The site on this cold-shock protein from Alphaproteobacteria posed a mixed chemical problem. Its strands exposed a patch of phenylalanines, while the loops beside them carried lysines, an arginine, asparagines and acidic residues, so a binder had to accommodate nonpolar rings and both signs of charge within a small area. The binder was an antibody Fv. All structures and outcomes described here were computed, and none rests on a measurement.

Target sequence: MRQTGTVKFFNNEKGFGFIAPDDGSNDVFVHVSALERSGMSSLVEGARVTFDTEPDKRGKGPKAVDLQPAK

Starting Fv: VH: QVQLVQSGAEVKKPGASVKVSCKASGYTFTSYEIHWVRQAPGQGLEWIGYILPKYNYAYYNQKFKNRVTMTRDTSTSTAYMELSRLRSEDTAVYYCARDLDGLYGYFNAMGIWGQGTTLTVSS VL: DIQMTQSPSSLSASVGDRVTITCKASQSVNRFGKDRLNWYQQKPGKAPKLLIYAASTLQSGVPSRFSGSGSGTDFTLTISPVQAEDFATYYCQQGVYESSTFGAGTKLELK

The two are predicted to dock like this:
Amino acid sequence: MRQTGTVKFFNNEKGFGFIAPDDGSNDVFVHVSALERSGMSSLVEGARVTFDTEPDKRGKGPKAVDLQPAK
Amino acid sequence: QVQLVQSGAEVKKPGASVKVSCKASGYTFTSYEIHWVRQAPGQGLEWIGYILPKYNYAYYNQKFKNRVTMTRDTSTSTAYMELSRLRSEDTAVYYCARDLDGLYGYFNAMGIWGQGTTLTVSS
Amino acid sequence: DIQMTQSPSSLSASVGDRVTITCKASQSVNRFGKDRLNWYQQKPGKAPKLLIYAASTLQSGVPSRFSGSGSGTDFTLTISPVQAEDFATYYCQQGVYESSTFGAGTKLELK
Repeated sequence: MRQTGTVKFFNNEKGFGFIAPDDGSNDVFVHVSALERSGMSSLVEGARVTFDTEPDKRGKGPKAVDLQPAK
Repeated sequence: QVQLVQSGAEVKKPGASVKVSCKASGYTFTSYEIHWVRQAPGQGLEWIGYILPKYNYAYYNQKFKNRVTMTRDTSTSTAYMELSRLRSEDTAVYYCARDLDGLYGYFNAMGIWGQGTTLTVSS
Repeated sequence: DIQMTQSPSSLSASVGDRVTITCKASQSVNRFGKDRLNWYQQKPGKAPKLLIYAASTLQSGVPSRFSGSGSGTDFTLTISPVQAEDFATYYCQQGVYESSTFGAGTKLELK
């Protein structure tokens, strides 16, 4: 299901961050590769995004995919 | 000052599980990653994964994804790695290591290492 | 994942020699202008010790006889002059994002 959220932080040097969904659900992991595949180079803390979630094959919890800027 | 102290040596049979602890001191536990690395006798270093204690989020080397679980207890500043369905090939020294400069830092290097925990898996 | 090929697997040297060890990545480890390549020293029975991070930056407390160079996919650790305490195994490691891979190691032995 597609969600909207706010970037909690993103560390470009380490290549990951977390997004806080608007609905108050748990923070969602985002890897820089998902940004690259979405045509983005980085995220700024406080930025608004829309995204889908999927299971992370390498991770303990869900990850964000298919990111787009939001208003 | 900054230290990672690991639990003691383990001897296990094939099919069992092991849980290794890594107690951190001298720094803010939730501000840094904890990596796990193993070394079989006479072999090189093999990265297993890391945990982000602040988020309780772990990221695993795909080789181990189905058999490894990384957890932590922030009240005791302790990270854990559990490896299940043990085989003789899992005989190794297991290290925990802290990254160099933390979640908001710039470098992906392992600057502080635990002393290692020897695991022997034999029938 | 990025594969790390380290060479040679072993070499012999005398105290005072200049030694070079190479590490090649299967794809670039440069991200945002930084090479995510680190070097470690390990002595028998001991944990690894970080020597160099970001290809060329010495970790605090590491003697200046150790140096790192290279970029992208090709990296070199240089020890000059070799001292008695430098006989050990050396590993390169890529740290691109949250993933990591070590080279197979290079054992530096006393000739």

Residues were numbered sequentially along each chain, and those of the binder are marked heavy or light. Each mutant was compared with the working design, the best one so far, which was initially the starting Fv.

Heavy Y55P, in CDR-H2, lowered the predicted affinity. The tyrosine had rested against target F9 and F18, and the proline mutant could not be placed reliably on the target. Proline may have been too short to cover these rings, or may have strained the loop.

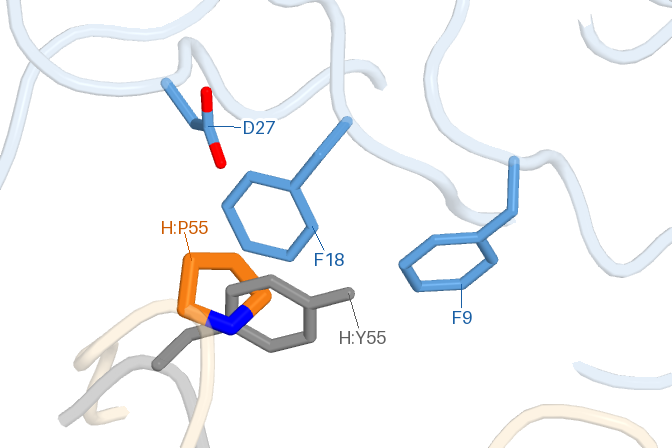
Heavy Y55P near target F9, F18 and D27, with the old side chain in gray, the new one in orange and target residues in blue. Each close-up shows one of several predicted models, with close polar atoms joined by dashes; the text follows the consensus of the predictions, so the two can differ.

When heavy Y55M was made, predicted binding stayed about level. Methionine lay against target F9 and F18, as tyrosine had, suggesting that a long, flexible, polarizable side chain could stand in for the ring. The working design kept tyrosine.

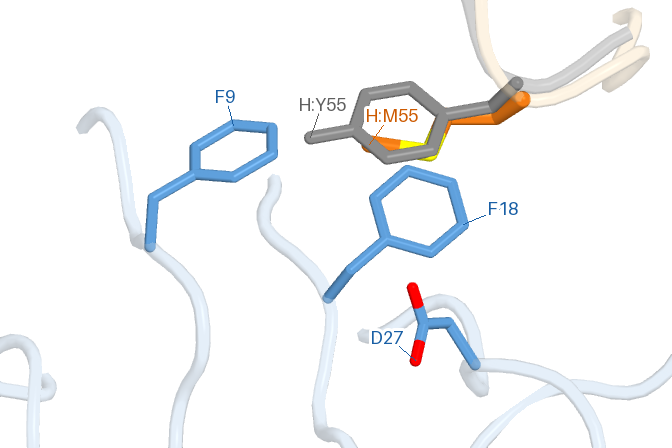
Heavy Y55M near target F9, F18 and D27.

For light Y97H, in CDR-L3, computed binding held roughly steady. Tyrosine had touched target K14, G15, H31 and V32, whereas the smaller histidine retained only V32. Elsewhere, heavy E33 gained packing against target K14, and light D1 lost its salt bridge to target R58. The tyrosine's broader footprint apparently added little, and the change was not kept.

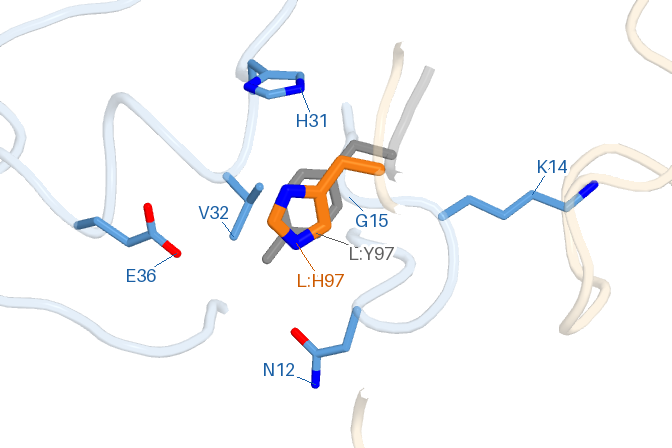
Light Y97H with nearby target residues, including K14, G15, H31 and V32.

With heavy Y55L, the Fv was expected to bind worse. The tyrosine's contacts with target F9 and F18 gave way to a complex too uncertain to interpret. Because methionine had been tolerated, hydrophobicity alone seemed insufficient: leucine, like proline, may have lacked the necessary reach or shape.

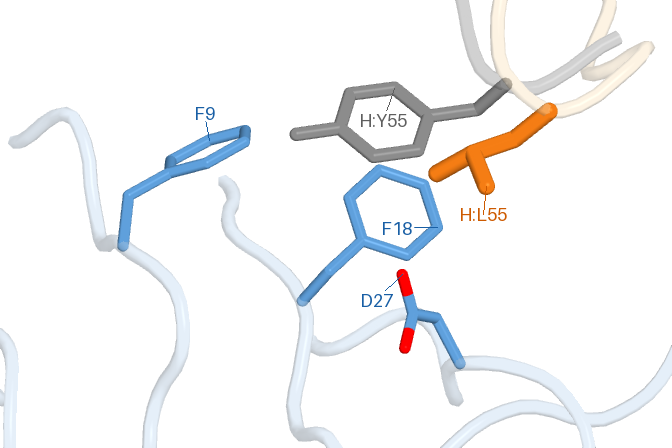
Heavy Y55L near target F9, F18 and D27.

Heavy L52Y, also in CDR-H2, reduced the modelled affinity. Leucine had sat against target F16 and F18, and no dependable binding arrangement emerged for the mutant. The larger, more rigid tyrosine may not have fitted the space over those rings.

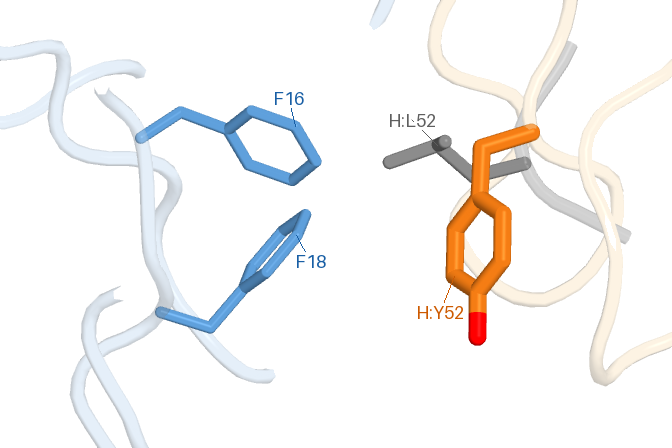
Heavy L52Y beside target F16 and F18.

When light F32L was introduced into CDR-L1, predicted binding rose sharply, and this mutant became the working design. Phenylalanine had contacted target N12, while leucine contacted both N12 and E13. The interface also shifted farther away: heavy Y55 reached target K8, heavy L103 moved from target F16 to F9, and heavy Y104 formed a hydrogen bond to target E45. Contacts of heavy Y57 with target G61 and of light Y97 with target K14 lapsed. The smaller side chain plausibly let the polar target loop settle more comfortably against the light chain.

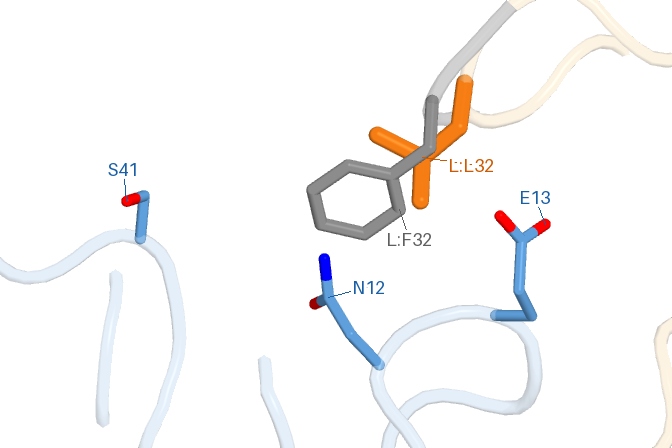
Light F32L near target N12, E13 and S41.

For heavy F107G, in CDR-H3, the result was little difference in predicted binding. The phenylalanine had only grazed target K14, whereas glycine made a backbone hydrogen bond to it. That bond may have been offset by greater loop flexibility, and the change was not carried forward.

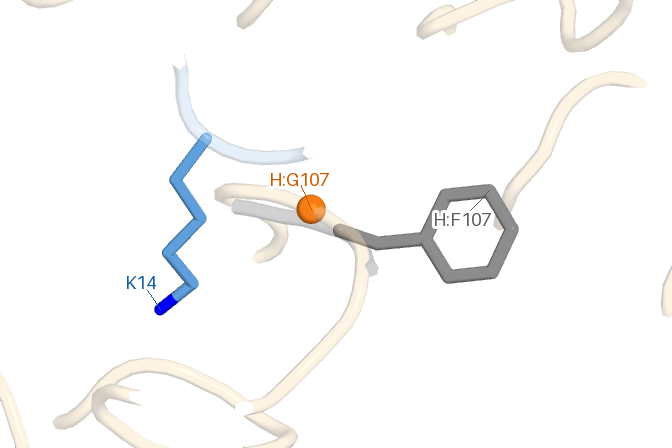
Heavy F107G beside target K14.

With heavy G105H, in the same loop, the Fv was predicted to bind far worse. The glycine backbone had hydrogen-bonded to target N11, but histidine merely brushed N11 and E13. Heavy G102 lost its bond to target K14, light R31 its bond to target N12, and heavy Y106 its contact with target E13. New packing by heavy E33 on target K14 and light R31 on target E13 did not compensate. The added side chain probably disturbed a close fit between the loops.

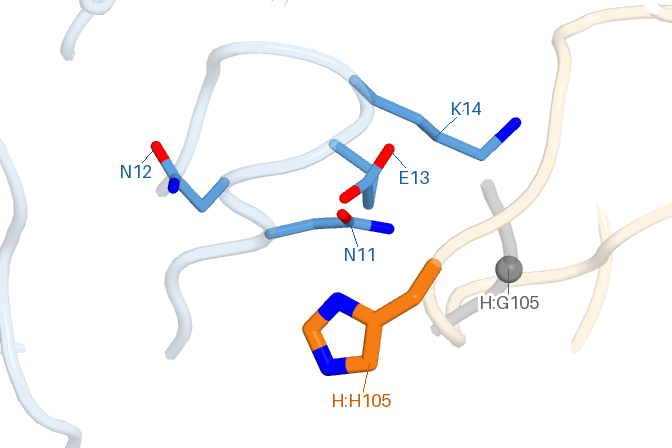
Heavy G105H beside target N11, N12, E13 and K14.

Heavy D99N, near the base of CDR-H3, lowered the computed affinity. Aspartate had formed a salt bridge with target K14, which the neutral asparagine scarcely contacted. The hydrogen bonds from heavy G102 to target K14 and from light R31 to target N12 also disappeared. Since the two side chains are similar in size, the lost charge was the likely cause.

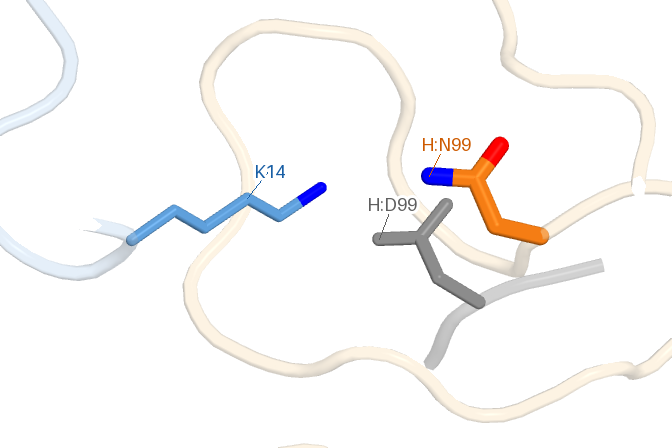
Heavy D99N beside target K14.

When heavy Y104G was made in CDR-H3, predicted binding remained about the same. Tyrosine had lain against target F9 and E45 and hydrogen-bonded to the latter, while glycine made only a glancing contact with target N11. Meanwhile, heavy Y57 gained packing and a hydrogen bond at target G61, and heavy L103 regained target F16, which may have balanced the loss. Tyrosine stayed in the working design.

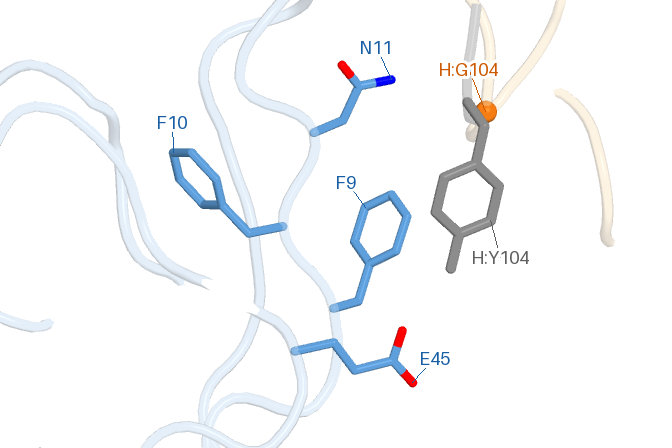
Heavy Y104G near target F9, F10, N11 and E45.

For heavy Y57F, in CDR-H2, modelled binding was essentially unaltered. In the working design, tyrosine had contacted target F18, F29 and K60, and phenylalanine preserved the two aromatic partners. The ring therefore seemed to matter more than its hydroxyl. The change was not adopted.

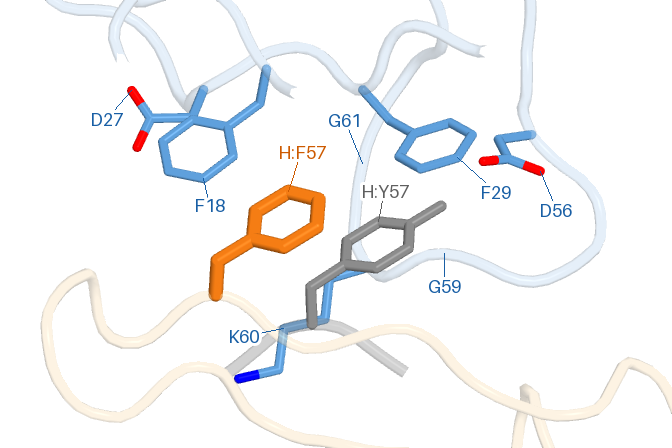
Heavy Y57F with surrounding target residues, including F18, F29, D56 and K60.

With heavy Y104R, the Fv was expected to bind better, and this mutant became the working design. Arginine preserved the contact with target F9 and replaced the hydrogen bond to target E45 with a salt bridge. Its long side chain can lie along a ring while presenting a positive charge to a carboxylate. As tyrosine and glycine had fared alike, the charge pairing probably supplied the gain.

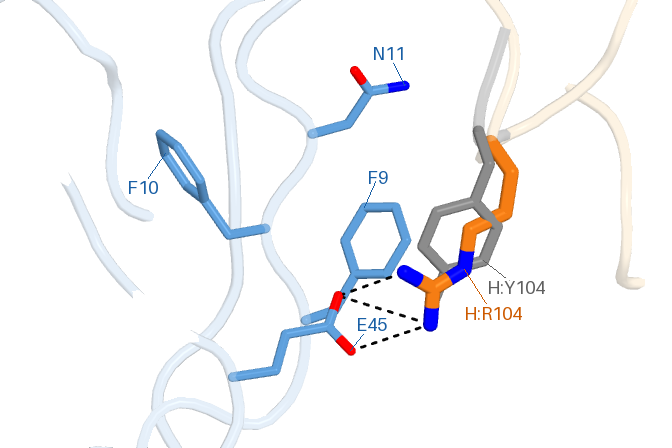
Heavy Y104R near target F9, F10, N11 and E45.

Heavy L52I raised the predicted affinity and was carried forward. Isoleucine contacted target F16 and F18, just as leucine had, and nearby heavy Y55 gained a contact with target D27. These similar contacts did not fully explain the gain. Branching closer to the backbone may have suited a space in which tyrosine had seemed too large.

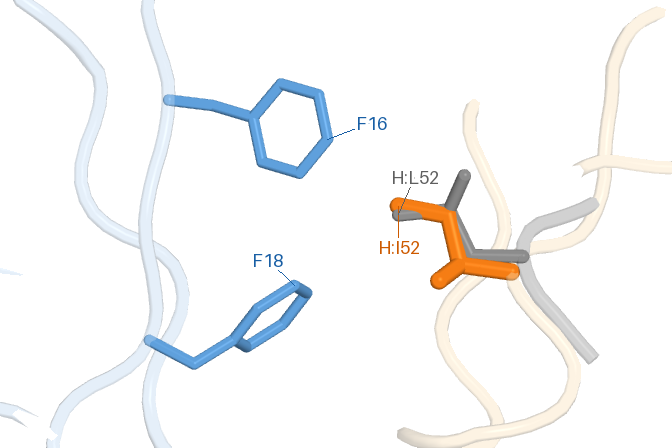
Heavy L52I beside target F16 and F18.

When heavy G105Q was introduced, computed binding fell steeply. Glutamine retained glycine's backbone hydrogen bond to target N11, but contacts were lost between heavy Y57 and target G61, heavy Y60 and target K60, and heavy L103 and target F16. Light E98 gained packing against target F29 and H31. Together with the histidine mutant, this suggested that the bond alone was insufficient and that the position needed glycine's small size or backbone freedom.

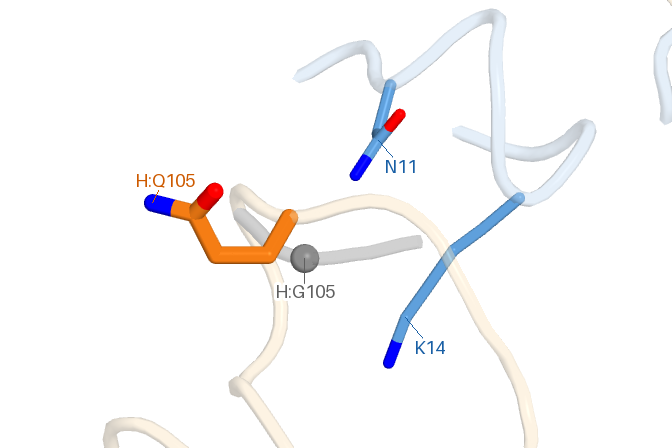
Heavy G105Q beside target N11 and K14.

For light V96L, in CDR-L3, predicted binding held about steady. Neither valine nor leucine made more than marginal contact with target K14, so the extra carbon probably had little to engage. Light Y97 gained a contact with target G15, and heavy Y60 lost one with target K60. Valine was retained.

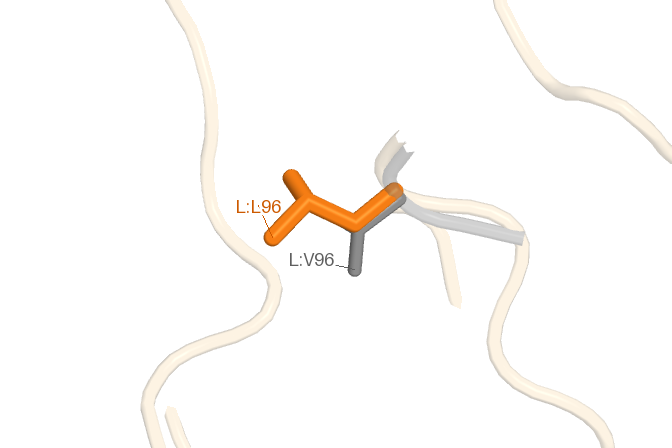
Light V96L, with no target residue close enough to be drawn.

The best design overall combined light F32L, heavy Y104R and heavy L52I. It was predicted to bind far better than the starting Fv, and its interface was modelled with confidence.

Final Fv: VH: QVQLVQSGAEVKKPGASVKVSCKASGYTFTSYEIHWVRQAPGQGLEWIGYIIPKYNYAYYNQKFKNRVTMTRDTSTSTAYMELSRLRSEDTAVYYCARDLDGLRGYFNAMGIWGQGTTLTVSS VL: DIQMTQSPSSLSASVGDRVTITCKASQSVNRLGKDRLNWYQQKPGKAPKLLIYAASTLQSGVPSRFSGSGSGTDFTLTISPVQAEDFATYYCQQGVYESSTFGAGTKLELK

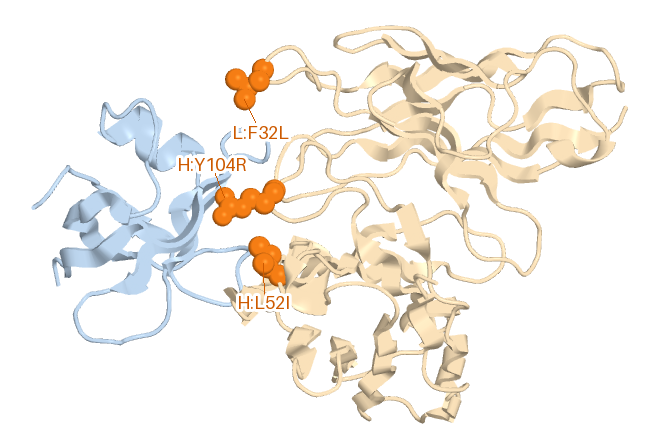
The whole final complex, with the target in pale blue, the binder in pale orange and side chains that differ from the start as orange spheres.

Over the target's aromatic patch of F9, F16, F18 and F29, the predictions favored nonpolar side chains of particular shapes: isoleucine at heavy 52, tyrosine or methionine at heavy 55, and tyrosine or phenylalanine at heavy 57. Around the patch they favored complementary charges, with aspartate at heavy 99 for target K14 and arginine at heavy 104 for target E45. Against the target segment from N11 to K14, they preferred a compact fit, with glycine at heavy 105 and leucine over phenylalanine at light 32.

The final model also showed contacts that no mutant tested. Heavy E33 and D101 paired with target K14, light K34 and R36 paired with target E13, and heavy A58 and Y60 made backbone hydrogen bonds to target K60 and R58, respectively. Heavy 107, light 96 and light 97 tolerated the replacements tried. The changes to avoid, by these predictions, were tyrosine at heavy 52, proline or leucine at heavy 55, loss of the charge at heavy 99 and, above all, a bulky side chain at heavy 105.